Researcher: The target is the phosphocarrier protein HPr from Paenibacillus: MRVHDITVPKHLNSLDLQELSRHASKFSSNVTIRYDQENSHQVEVDVKSLLGMLLMPIEEGTHITIVTKGSDEKEAIDSICDFFIN

The starting nanobody, numbered sequentially along its chain, is: QVQLVESGGGSVQAGGSLRLSCAASGSTSLVAIYGWFRQAPGKEREGVAALAVEARIRYYANSVKGRFTVSLDNAKNTVYLQMNSLKPEDTALYYCAAVWEFTDEPLSPASYDYWGQGTQVTVSA

Modelled complex:
């Protein structure tokens, strides 16, 4: 299992989220994003689910945790983190 | 209609683990969200975890995050609650719930239309 905490550096529009979800789907590993909802509970979204990603209220400055688990988990987390940073 | 039957409750010492199951039957393809709730004696029923089926979103109360995991086996129509690092304050009657429409309050009991009868979890010090 690989875990990486990041503060979202810029707003991601629906096209960005579609590309991220499509990109994550290339990996066999599970790819999830965790964040705390304003009502003080934790939410976990499967990045491979476009519907879940579009419902996620991710904005610049949101603290998220990226989690990957599987045979290609290292490649997956590096690739997903690069998408957010670059 | 959706019928929900919980199982897997029991007694365990603090730090132990239990896995609750909720077997769903009936119009299960219509379920948008499954929820897990608990109620201790003299307290209000509270949301523990929830799973939005199509969107694959999982929700956790702050009191259980990092310790509990909700999951669904679609082939068996069975929702699970894996409870790790159990504490005495987790002692309660645990209920499975379901609703056909998406809600932005998945940990509120008022959001759910279908309920199981509950399974008891007791955590001793």
């Amino acid at each position: 299992m690989r875990v990486h905490d990041i503060t979202v550096p810029k707003h991601l529009n629906s096209l960005d989220l579609q590309e991220l979800s499509r990109h994550a789907s290339k990996f066999s590993s599970n790819v999830t994003i965790r964040y705390d909802q304003e009502n003080s509970h934790q939410v976990e979204v499967d990045v491979k689910s476009l519907l879940g990603m579009l419902l996620m209220p991710i904005e610049e400055g949101t603290h998220i945790t990226i989690v990957t688990k599987g045979s290609d988990e290292k490649e997956a987390i590096d690739s997903i983190c690069d998408f957010f940073i670059n | 209609q959706v019928q929900l039957v919980e199982s897997g409750g029991g007694s365990v010492q603090a730090g132990g683990s239990l896995r609750l199951s909720c077997a769903a039957s009936g119009s299960t393809s219509l379920v948008a969200i499954y929820g897990w709730f608990r109620q201790a004696p003299g307290k209000e029923r509270e949301g523990v975890a929830a799973l939005a089926v199509e969107a694959r979103i999982r929700y956790y109360a702050n009191s259980v995050k990092g310790r509990f995991t909700v999951s669904l086996d679609n082939a068996k129509n069975t929702v699970y609650l894996q409870m790790n690092s159990l504490k005495p304050e987790d002692t309660a009657l645990y209920y499975c719930a379901a609703v056909w429409e998406f809600t932005d309050e998945p940990l509120s009991p008022a959001s759910y239309d279908y309920w199981g009868q509950g399974t008891q979890v007791t955590v001793s010090a």

Modeller: Every structure and binding outcome here is computed rather than measured.

Researcher: The first step is p.Asp104Leu, at a CDR3 position with no steady target contact. How does it affect recognition?

Modeller: Predicted recognition looks essentially the same. Leucine finds no steady contact either, so removing this charge alone seems to matter little. The starting design remains the baseline.

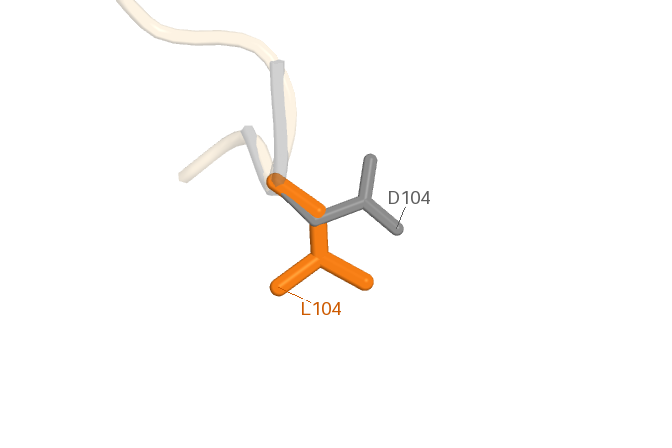
Position 104 in p.Asp104Leu, with the old side chain gray and the new orange; target residues, blue in these close-ups, are too distant to appear. These views use one predicted model apiece and draw its polar contacts as dashes; a bond that most other predictions lack is treated as absent in the text.

Researcher: Arg58 in CDR2 packs against target Glu44, forming a salt bridge and a backbone hydrogen bond with it. Verdict on p.Arg58Gly?

Modeller: Highly detrimental in the prediction, which no longer places the binder reliably. Glycine removes the charge pairing and probably loosens the backbone that lies along the target's strand. Arginine stays.

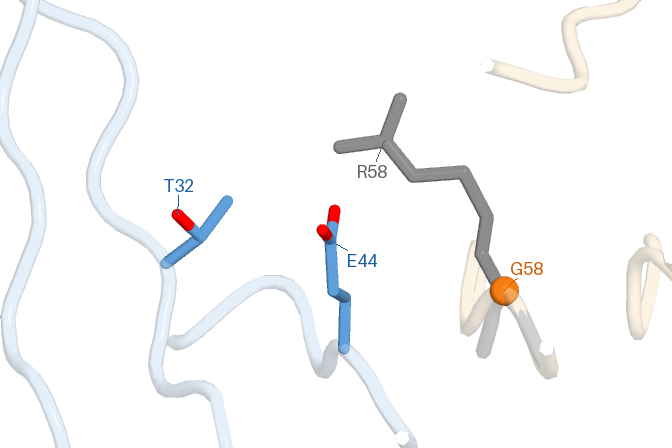
The p.Arg58Gly change overlaid on the baseline pose, beside target Thr32 and Glu44.

Researcher: Neither Val99 nor Trp100 in CDR3 steadily touches the target. Do p.Val99Ile and p.Trp100Phe together strengthen or weaken the complex?

Modeller: They are predicted to strengthen it, and both enter the baseline. Neither new residue makes a steady contact, so the interface offers no explanation. An effect on the loop's own packing is possible.

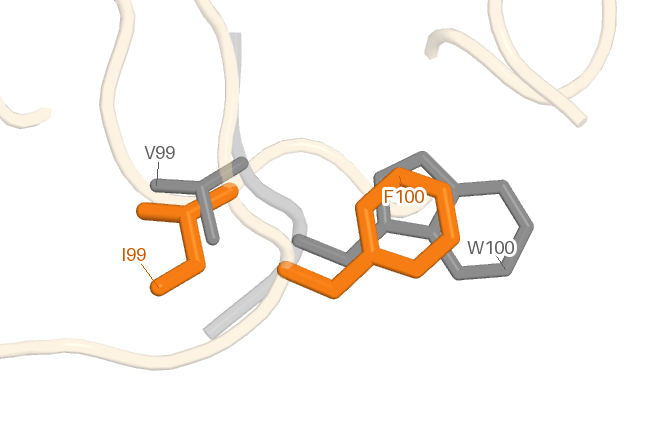
The p.Val99Ile and p.Trp100Phe changes, with no target residue near enough to draw.

Researcher: Arg56 in CDR2 has a salt bridge and backbone hydrogen bond to target Asp46, and packs against it and Ser49. Phe102 in CDR3 rests on target Leu55. With only p.Arg56Phe and p.Phe102Trp, would binding remain the same?

Modeller: Yes, predicted binding stays about level, and the baseline stands. Phe56 only grazes target residues 44 to 46 and Ser49, while Trp102 still covers Leu55. Either the salt bridge is dispensable here or the larger ring compensates.

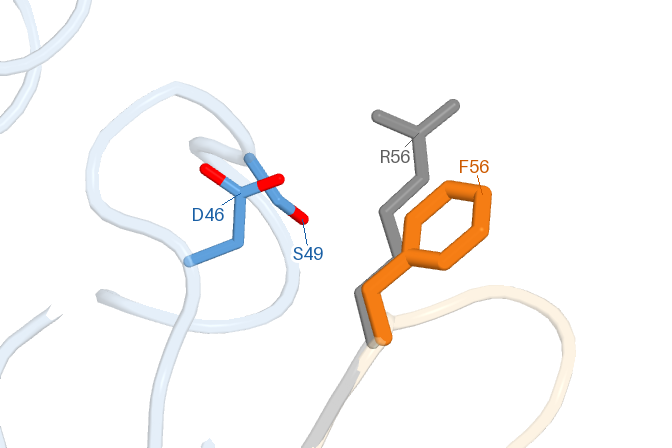
The p.Arg56Phe change beside target Asp46 and Ser49.

Researcher: Ile57 in CDR2 sits against target Val45, Gly52 and Leu55, and Leu107 in CDR3 against target His41. Any binding penalty from p.Ile57Arg with p.Leu107Ile?

Modeller: Yes, a large predicted penalty, with no dependable pose, so both are dropped. Pushing a long, charged side chain into a hydrophobic patch is the likelier cause, though the change at 107 may contribute.

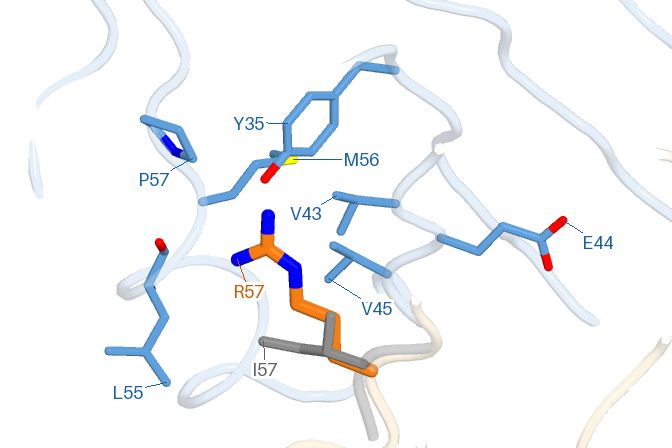
The p.Ile57Arg change overlaid on the baseline pose, near target Val43, Val45, Leu55 and Met56.

Researcher: Asp104, Glu105 and Asp113 in CDR3 all lack steady target contacts. What do p.Asp104Leu, p.Glu105Leu and p.Asp113Ala do to recognition?

Modeller: Predicted recognition improves, and all three join the baseline. They still make no steady contact, although binder Ile57 trades target Leu55 for Met56. Shedding three negative charges might reduce repulsion from the target's acidic residues, or reshape the loop. Leu104 did nothing alone earlier, so the other changes or the combination probably matter.

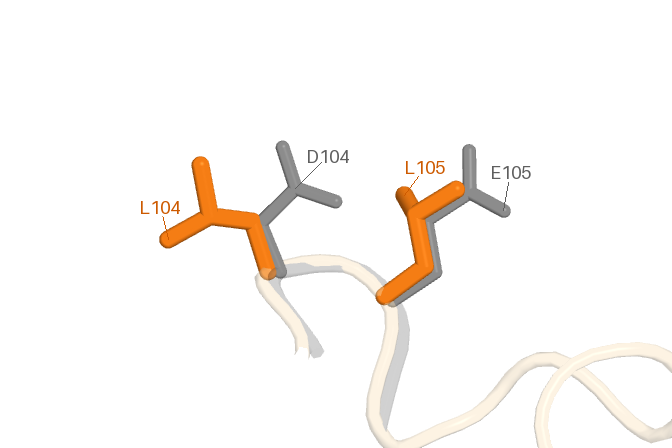
The p.Asp104Leu and p.Glu105Leu changes, with no target residue within drawing range.

Researcher: Ala55 in CDR2 makes a backbone hydrogen bond to target Ser49 and touches Leu51. Arg58 pairs with target Glu44, and Leu107 meets His41. Verdict on p.Ala55Tyr, p.Arg58Ile and p.Leu107Pro?

Modeller: Detrimental, as modelled, and none is kept. Tyr55 retains alanine's contacts and adds target Leu55, which binder Leu104 also reaches. Ile58 keeps the backbone bond but loses the salt bridge, and Pro107 leaves target His41 to binder Pro106. The extra packing apparently cannot offset the losses.

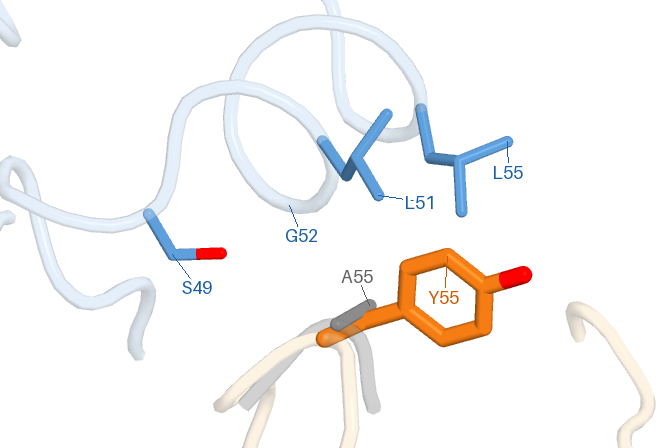
The p.Ala55Tyr change with target Ser49, Leu51, Gly52 and Leu55.

Researcher: Tyr59 in CDR2 lies against target His41 and Val43. Does p.Tyr59His strengthen or weaken the complex?

Modeller: It weakens the predicted complex greatly, so tyrosine stays. His59 touches both residues and even hydrogen-bonds to His41, but binder Arg58 loses its salt bridge to Glu44 and Arg56 its packing on Asp46. The smaller, more polar ring may support the whole CDR2 stretch less well.

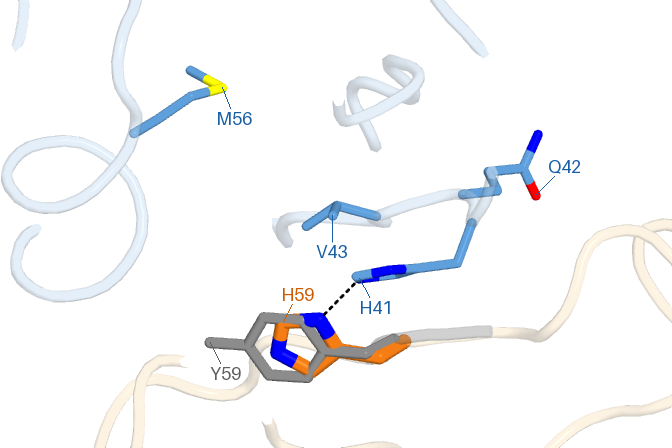
The p.Tyr59His change with target His41, Gln42, Val43 and Met56.

Researcher: Ala55 contacts target Ser49 and Leu51, while Arg56 and Arg58 pair with target Asp46 and Glu44. Would binding remain the same with p.Ala55His, p.Arg56Leu and p.Arg58His?

Modeller: No, it is expected to fall sharply, and no convincing pose emerges. Removing both arginines from opposite two acidic residues is a plausible cause, though the changes cannot be separated. The baseline holds.

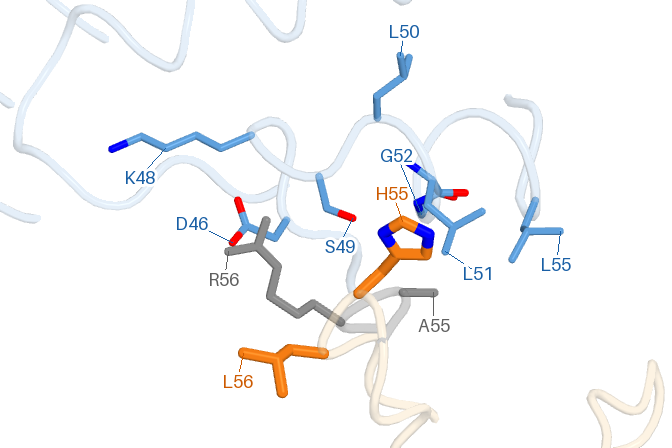
The p.Ala55His and p.Arg56Leu changes overlaid on the baseline pose, near target Asp46, Ser49 and Leu51.

Researcher: Glu54 in CDR2 packs against target Leu51, Arg56 against Asp46 and Ser49, and Phe102 against Leu55. Any penalty from p.Glu54Asp, p.Arg56Lys and p.Phe102Val?

Modeller: Yes, a large one in the prediction, and all are discarded. Asp54 only brushes Leu51, Lys56 only brushes Glu44 and Asp46, and Val102 has no steady contact. Binder Ile57 shifts back from Met56 to Leu55. Reach and shape seem to matter, since conserving the charges does not conserve the contacts.

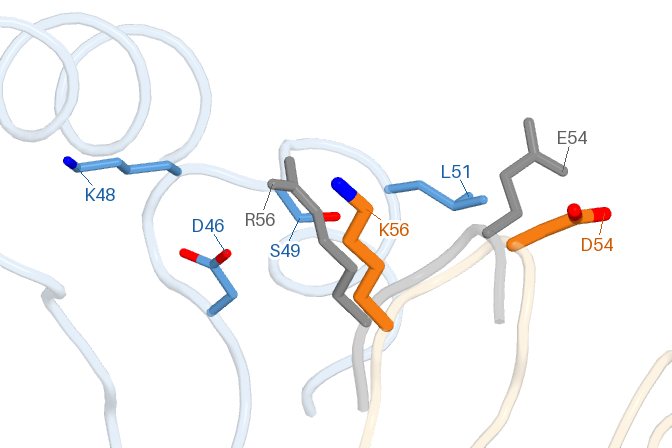
The p.Arg56Lys and p.Glu54Asp changes with target Asp46, Lys48, Ser49 and Leu51.

Researcher: Phe102 rests on target Leu55. How does p.Phe102Tyr alone affect recognition?

Modeller: Predicted recognition suffers, so phenylalanine stays. Tyrosine still packs against Leu55, and the contacts show no clear cause. Its hydroxyl may be costly to place against a hydrophobic surface.

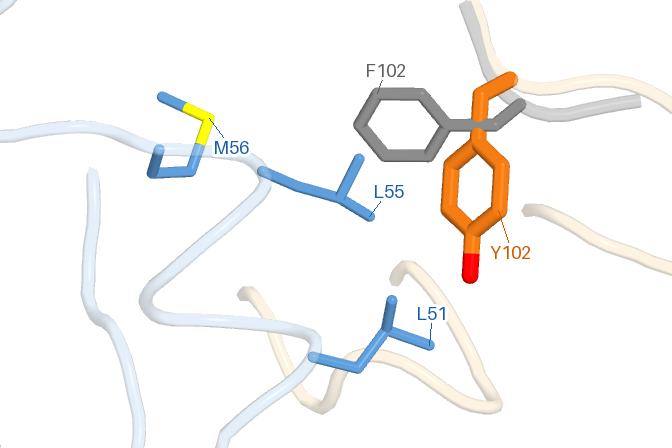
The p.Phe102Tyr change with target Leu51, Leu55 and Met56.

Researcher: Arg58 pairs with target Glu44, Phe102 covers Leu55, and Leu107 touches His41. Verdict on p.Arg58Phe, p.Phe102Trp and p.Leu107His?

Modeller: Detrimental by prediction, leaving the baseline unchanged. Each new residue packs against the same partner, and Phe58 keeps the backbone bond. The binder's framework Asn62 moves its hydrogen bond from target Asn39 to Ser40. The missing Glu44 salt bridge is a suspect, as with the earlier replacements of Arg58, but it is not isolated.

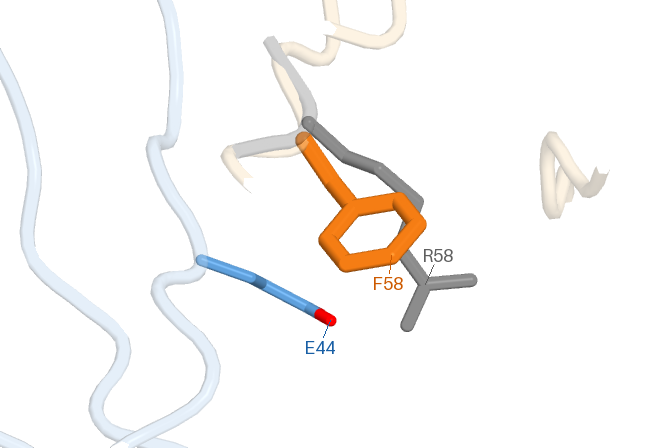
The p.Arg58Phe change beside target Glu44.

Researcher: Ala55 sits by target Ser49 and Leu51, and Arg56 holds Asp46. Do p.Ala55Ser and p.Arg56Ser strengthen or weaken the complex?

Modeller: They weaken it greatly in the model, and neither is kept. Ser55 preserves alanine's contacts, but Ser56 merely skims target Glu44. Binder Phe102 also loses Leu55, and Ile57 moves there from Met56. Since phenylalanine at 56 was tolerated alongside Trp102, lost bulk may matter as well as lost charge.

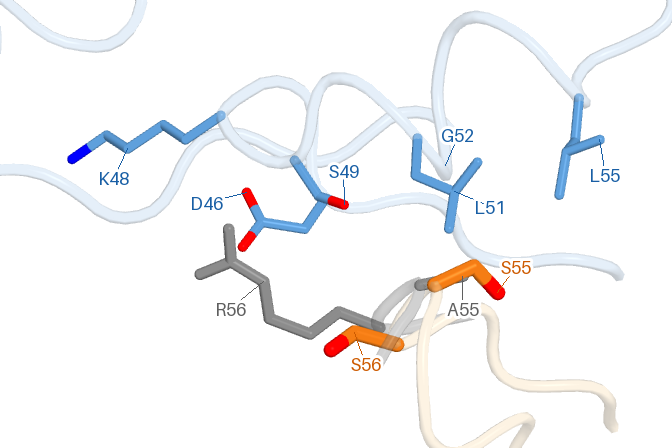
The p.Ala55Ser and p.Arg56Ser changes near target Asp46, Ser49 and Leu51.

Researcher: Leu107 packs against target His41. If p.Leu107Phe were the only difference, would binding remain the same?

Modeller: No, it is predicted to increase, and Phe107 enters the baseline. The partner is still His41. A flat, nonpolar ring probably fits against the histidine ring better than a branched chain does.

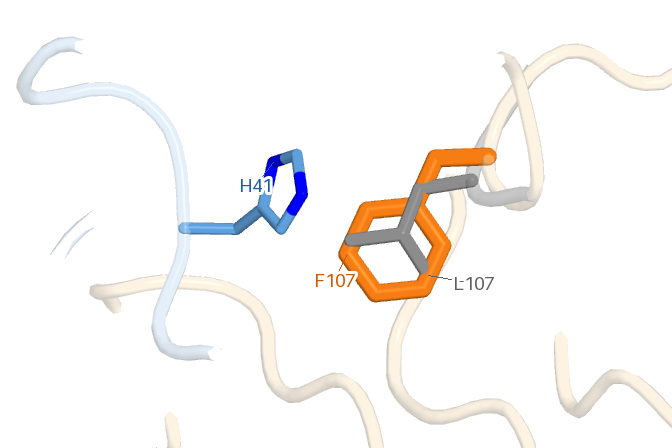
The p.Leu107Phe change beside target His41.

Researcher: With Phe107 now against target His41, is there any penalty from p.Phe107Tyr?

Modeller: Yes, a predicted penalty, so Phe107 stays. Tyr107 keeps the contact, but binder Tyr59 loses its own with His41, and Asn62 rearranges against target Ser40 and His41. The added hydroxyl seems to disturb how these residues share the histidine.

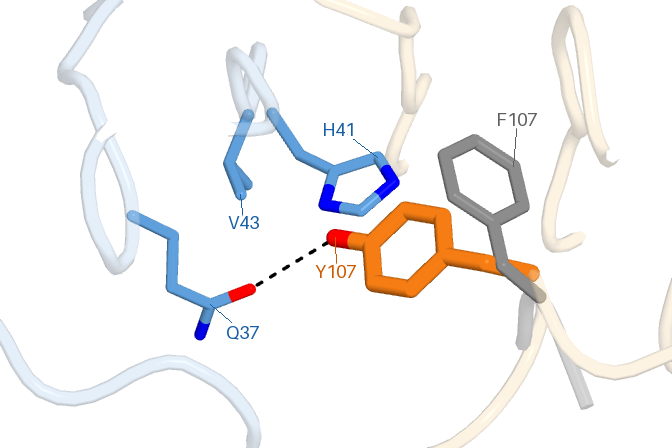
The p.Phe107Tyr change with target Gln37, His41 and Val43.

Researcher: Arg56 engages target Asp46 and Ser49, and now the Lys48 backbone too. Phe102 covers target Leu55, while Leu104 just grazes Leu55 and Met56. How do p.Arg56Asn, p.Phe102Gln and p.Leu104Asp affect recognition?

Modeller: Recognition suffers in the prediction, and the baseline stands. Asn56 hydrogen-bonds to Asp46 and packs against it, without a salt bridge. Gln102 and Asp104 make no steady contact, and binder Ile57 slips from Met56 to Leu55. Polar groups probably cover this hydrophobic patch poorly.

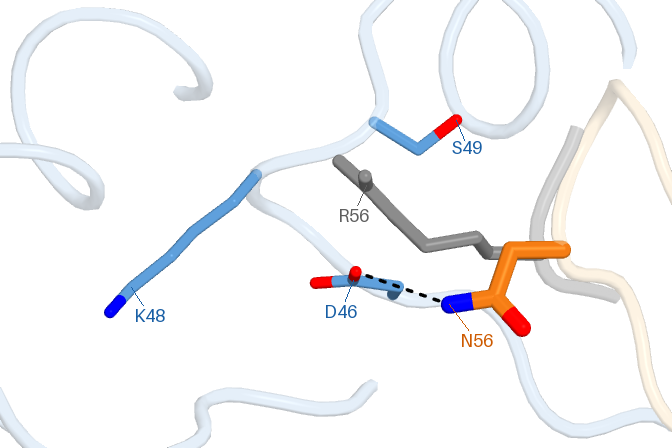
The p.Arg56Asn change with target Asp46, Lys48 and Ser49.

Researcher: Ile57 packs against target Gly52 and Met56, and Phe107 against His41. Verdict on p.Ile57Val with p.Phe107Leu?

Modeller: Detrimental, as computed, so neither is adopted. Val57 touches target Val45 and Gly52 but misses Met56, Leu107 still meets His41, and binder Arg56 loses its packing on Asp46. Leucine at 107 was already the poorer option, so valine's own effect is unclear.

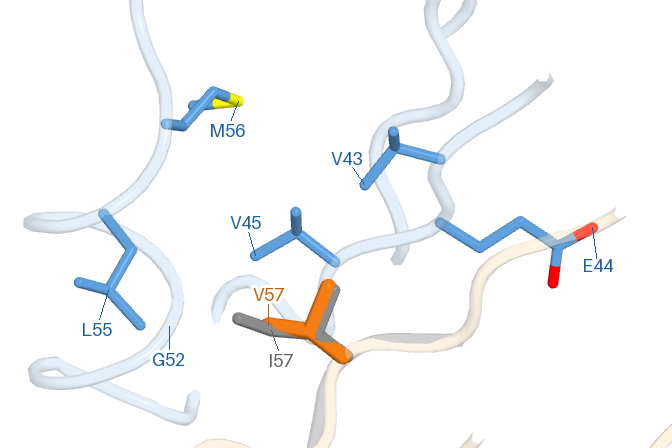
The p.Ile57Val change near target Val45, Gly52, Leu55 and Met56.

Researcher: Glu54 leans on target Leu51, and Ile57 on Gly52 and Met56. Do p.Glu54Tyr and p.Ile57Gly strengthen or weaken the complex?

Modeller: They are predicted to weaken it severely, with no trustworthy pose, and both are rejected. Glycine would leave a gap over the hydrophobic patch and make CDR2 more flexible. Tyrosine's share is unknown.

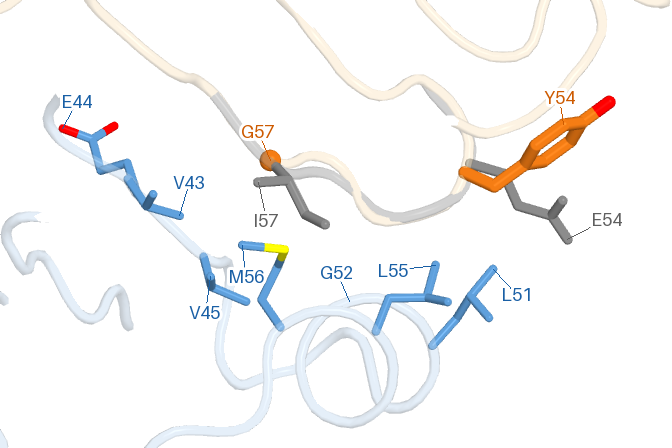
The p.Ile57Gly and p.Glu54Tyr changes overlaid on the baseline pose, near target Val45, Leu51, Gly52 and Met56.

Researcher: Glu54 touches target Leu51, and Phe107 touches His41. Would binding remain the same with p.Glu54Val and p.Phe107Gln?

Modeller: No, modelled binding drops steeply, and the baseline stays. Val54 hardly reaches target Ser49 and Leu51. Gln107 still packs against His41, while binder Asn62 changes how it bonds to Ser40. A shorter side chain at 54 and a lost ring at 107 could both contribute.

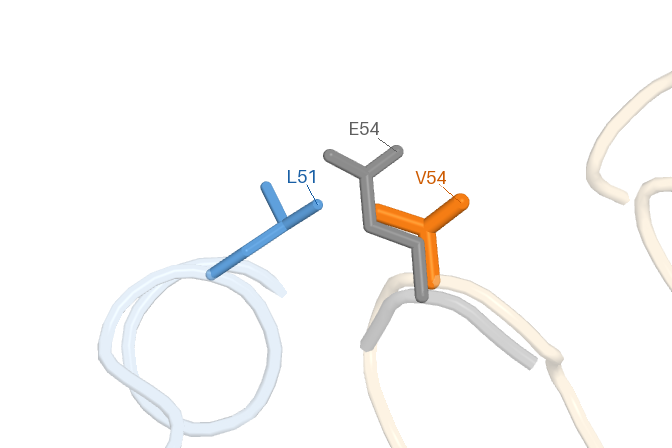
The p.Glu54Val change beside target Leu51.

Researcher: Which design comes out best overall?

Modeller: The one carrying p.Val99Ile, p.Trp100Phe, p.Asp104Leu, p.Glu105Leu, p.Leu107Phe and p.Asp113Ala, all in CDR3. It is predicted to bind far better than the start, with a confidently modelled interface: QVQLVESGGGSVQAGGSLRLSCAASGSTSLVAIYGWFRQAPGKEREGVAALAVEARIRYYANSVKGRFTVSLDNAKNTVYLQMNSLKPEDTALYYCAAIFEFTLLPFSPASYAYWGQGTQVTVSA

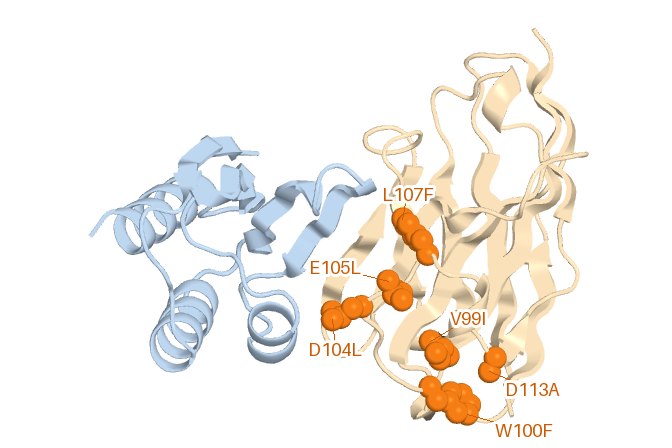
The final complex, with the target pale blue, the binder pale orange and the side chains that differ from the start as orange spheres.

Researcher: What does this target want from a binder?

Modeller: The predictions favor backbone hydrogen bonds from binder Arg56, Arg58 and Tyr60 to target Asp46, Glu44 and Gln42. The two arginines add salt bridges, with 58 looking harder to replace. Framework Asn62 and Lys65 meet target Ser40 and Asp36, though neither was varied.

For packing, they favor Glu54 and Ala55 by target Leu51, hydrophobic Ile57 over Gly52 and Met56, and Tyr59 against His41 and Val43. Phenylalanine is the favored ring at 102, on target Leu55, and at 107, on His41. A less acidic CDR3 also fares better, for reasons the contacts leave open.

They disfavor glycine at 58, histidine at 59 and tyrosine at 102 or 107. On the weaker evidence of combined changes, they also disfavor arginine or glycine at 57 and short side chains at 54, 56 and 102.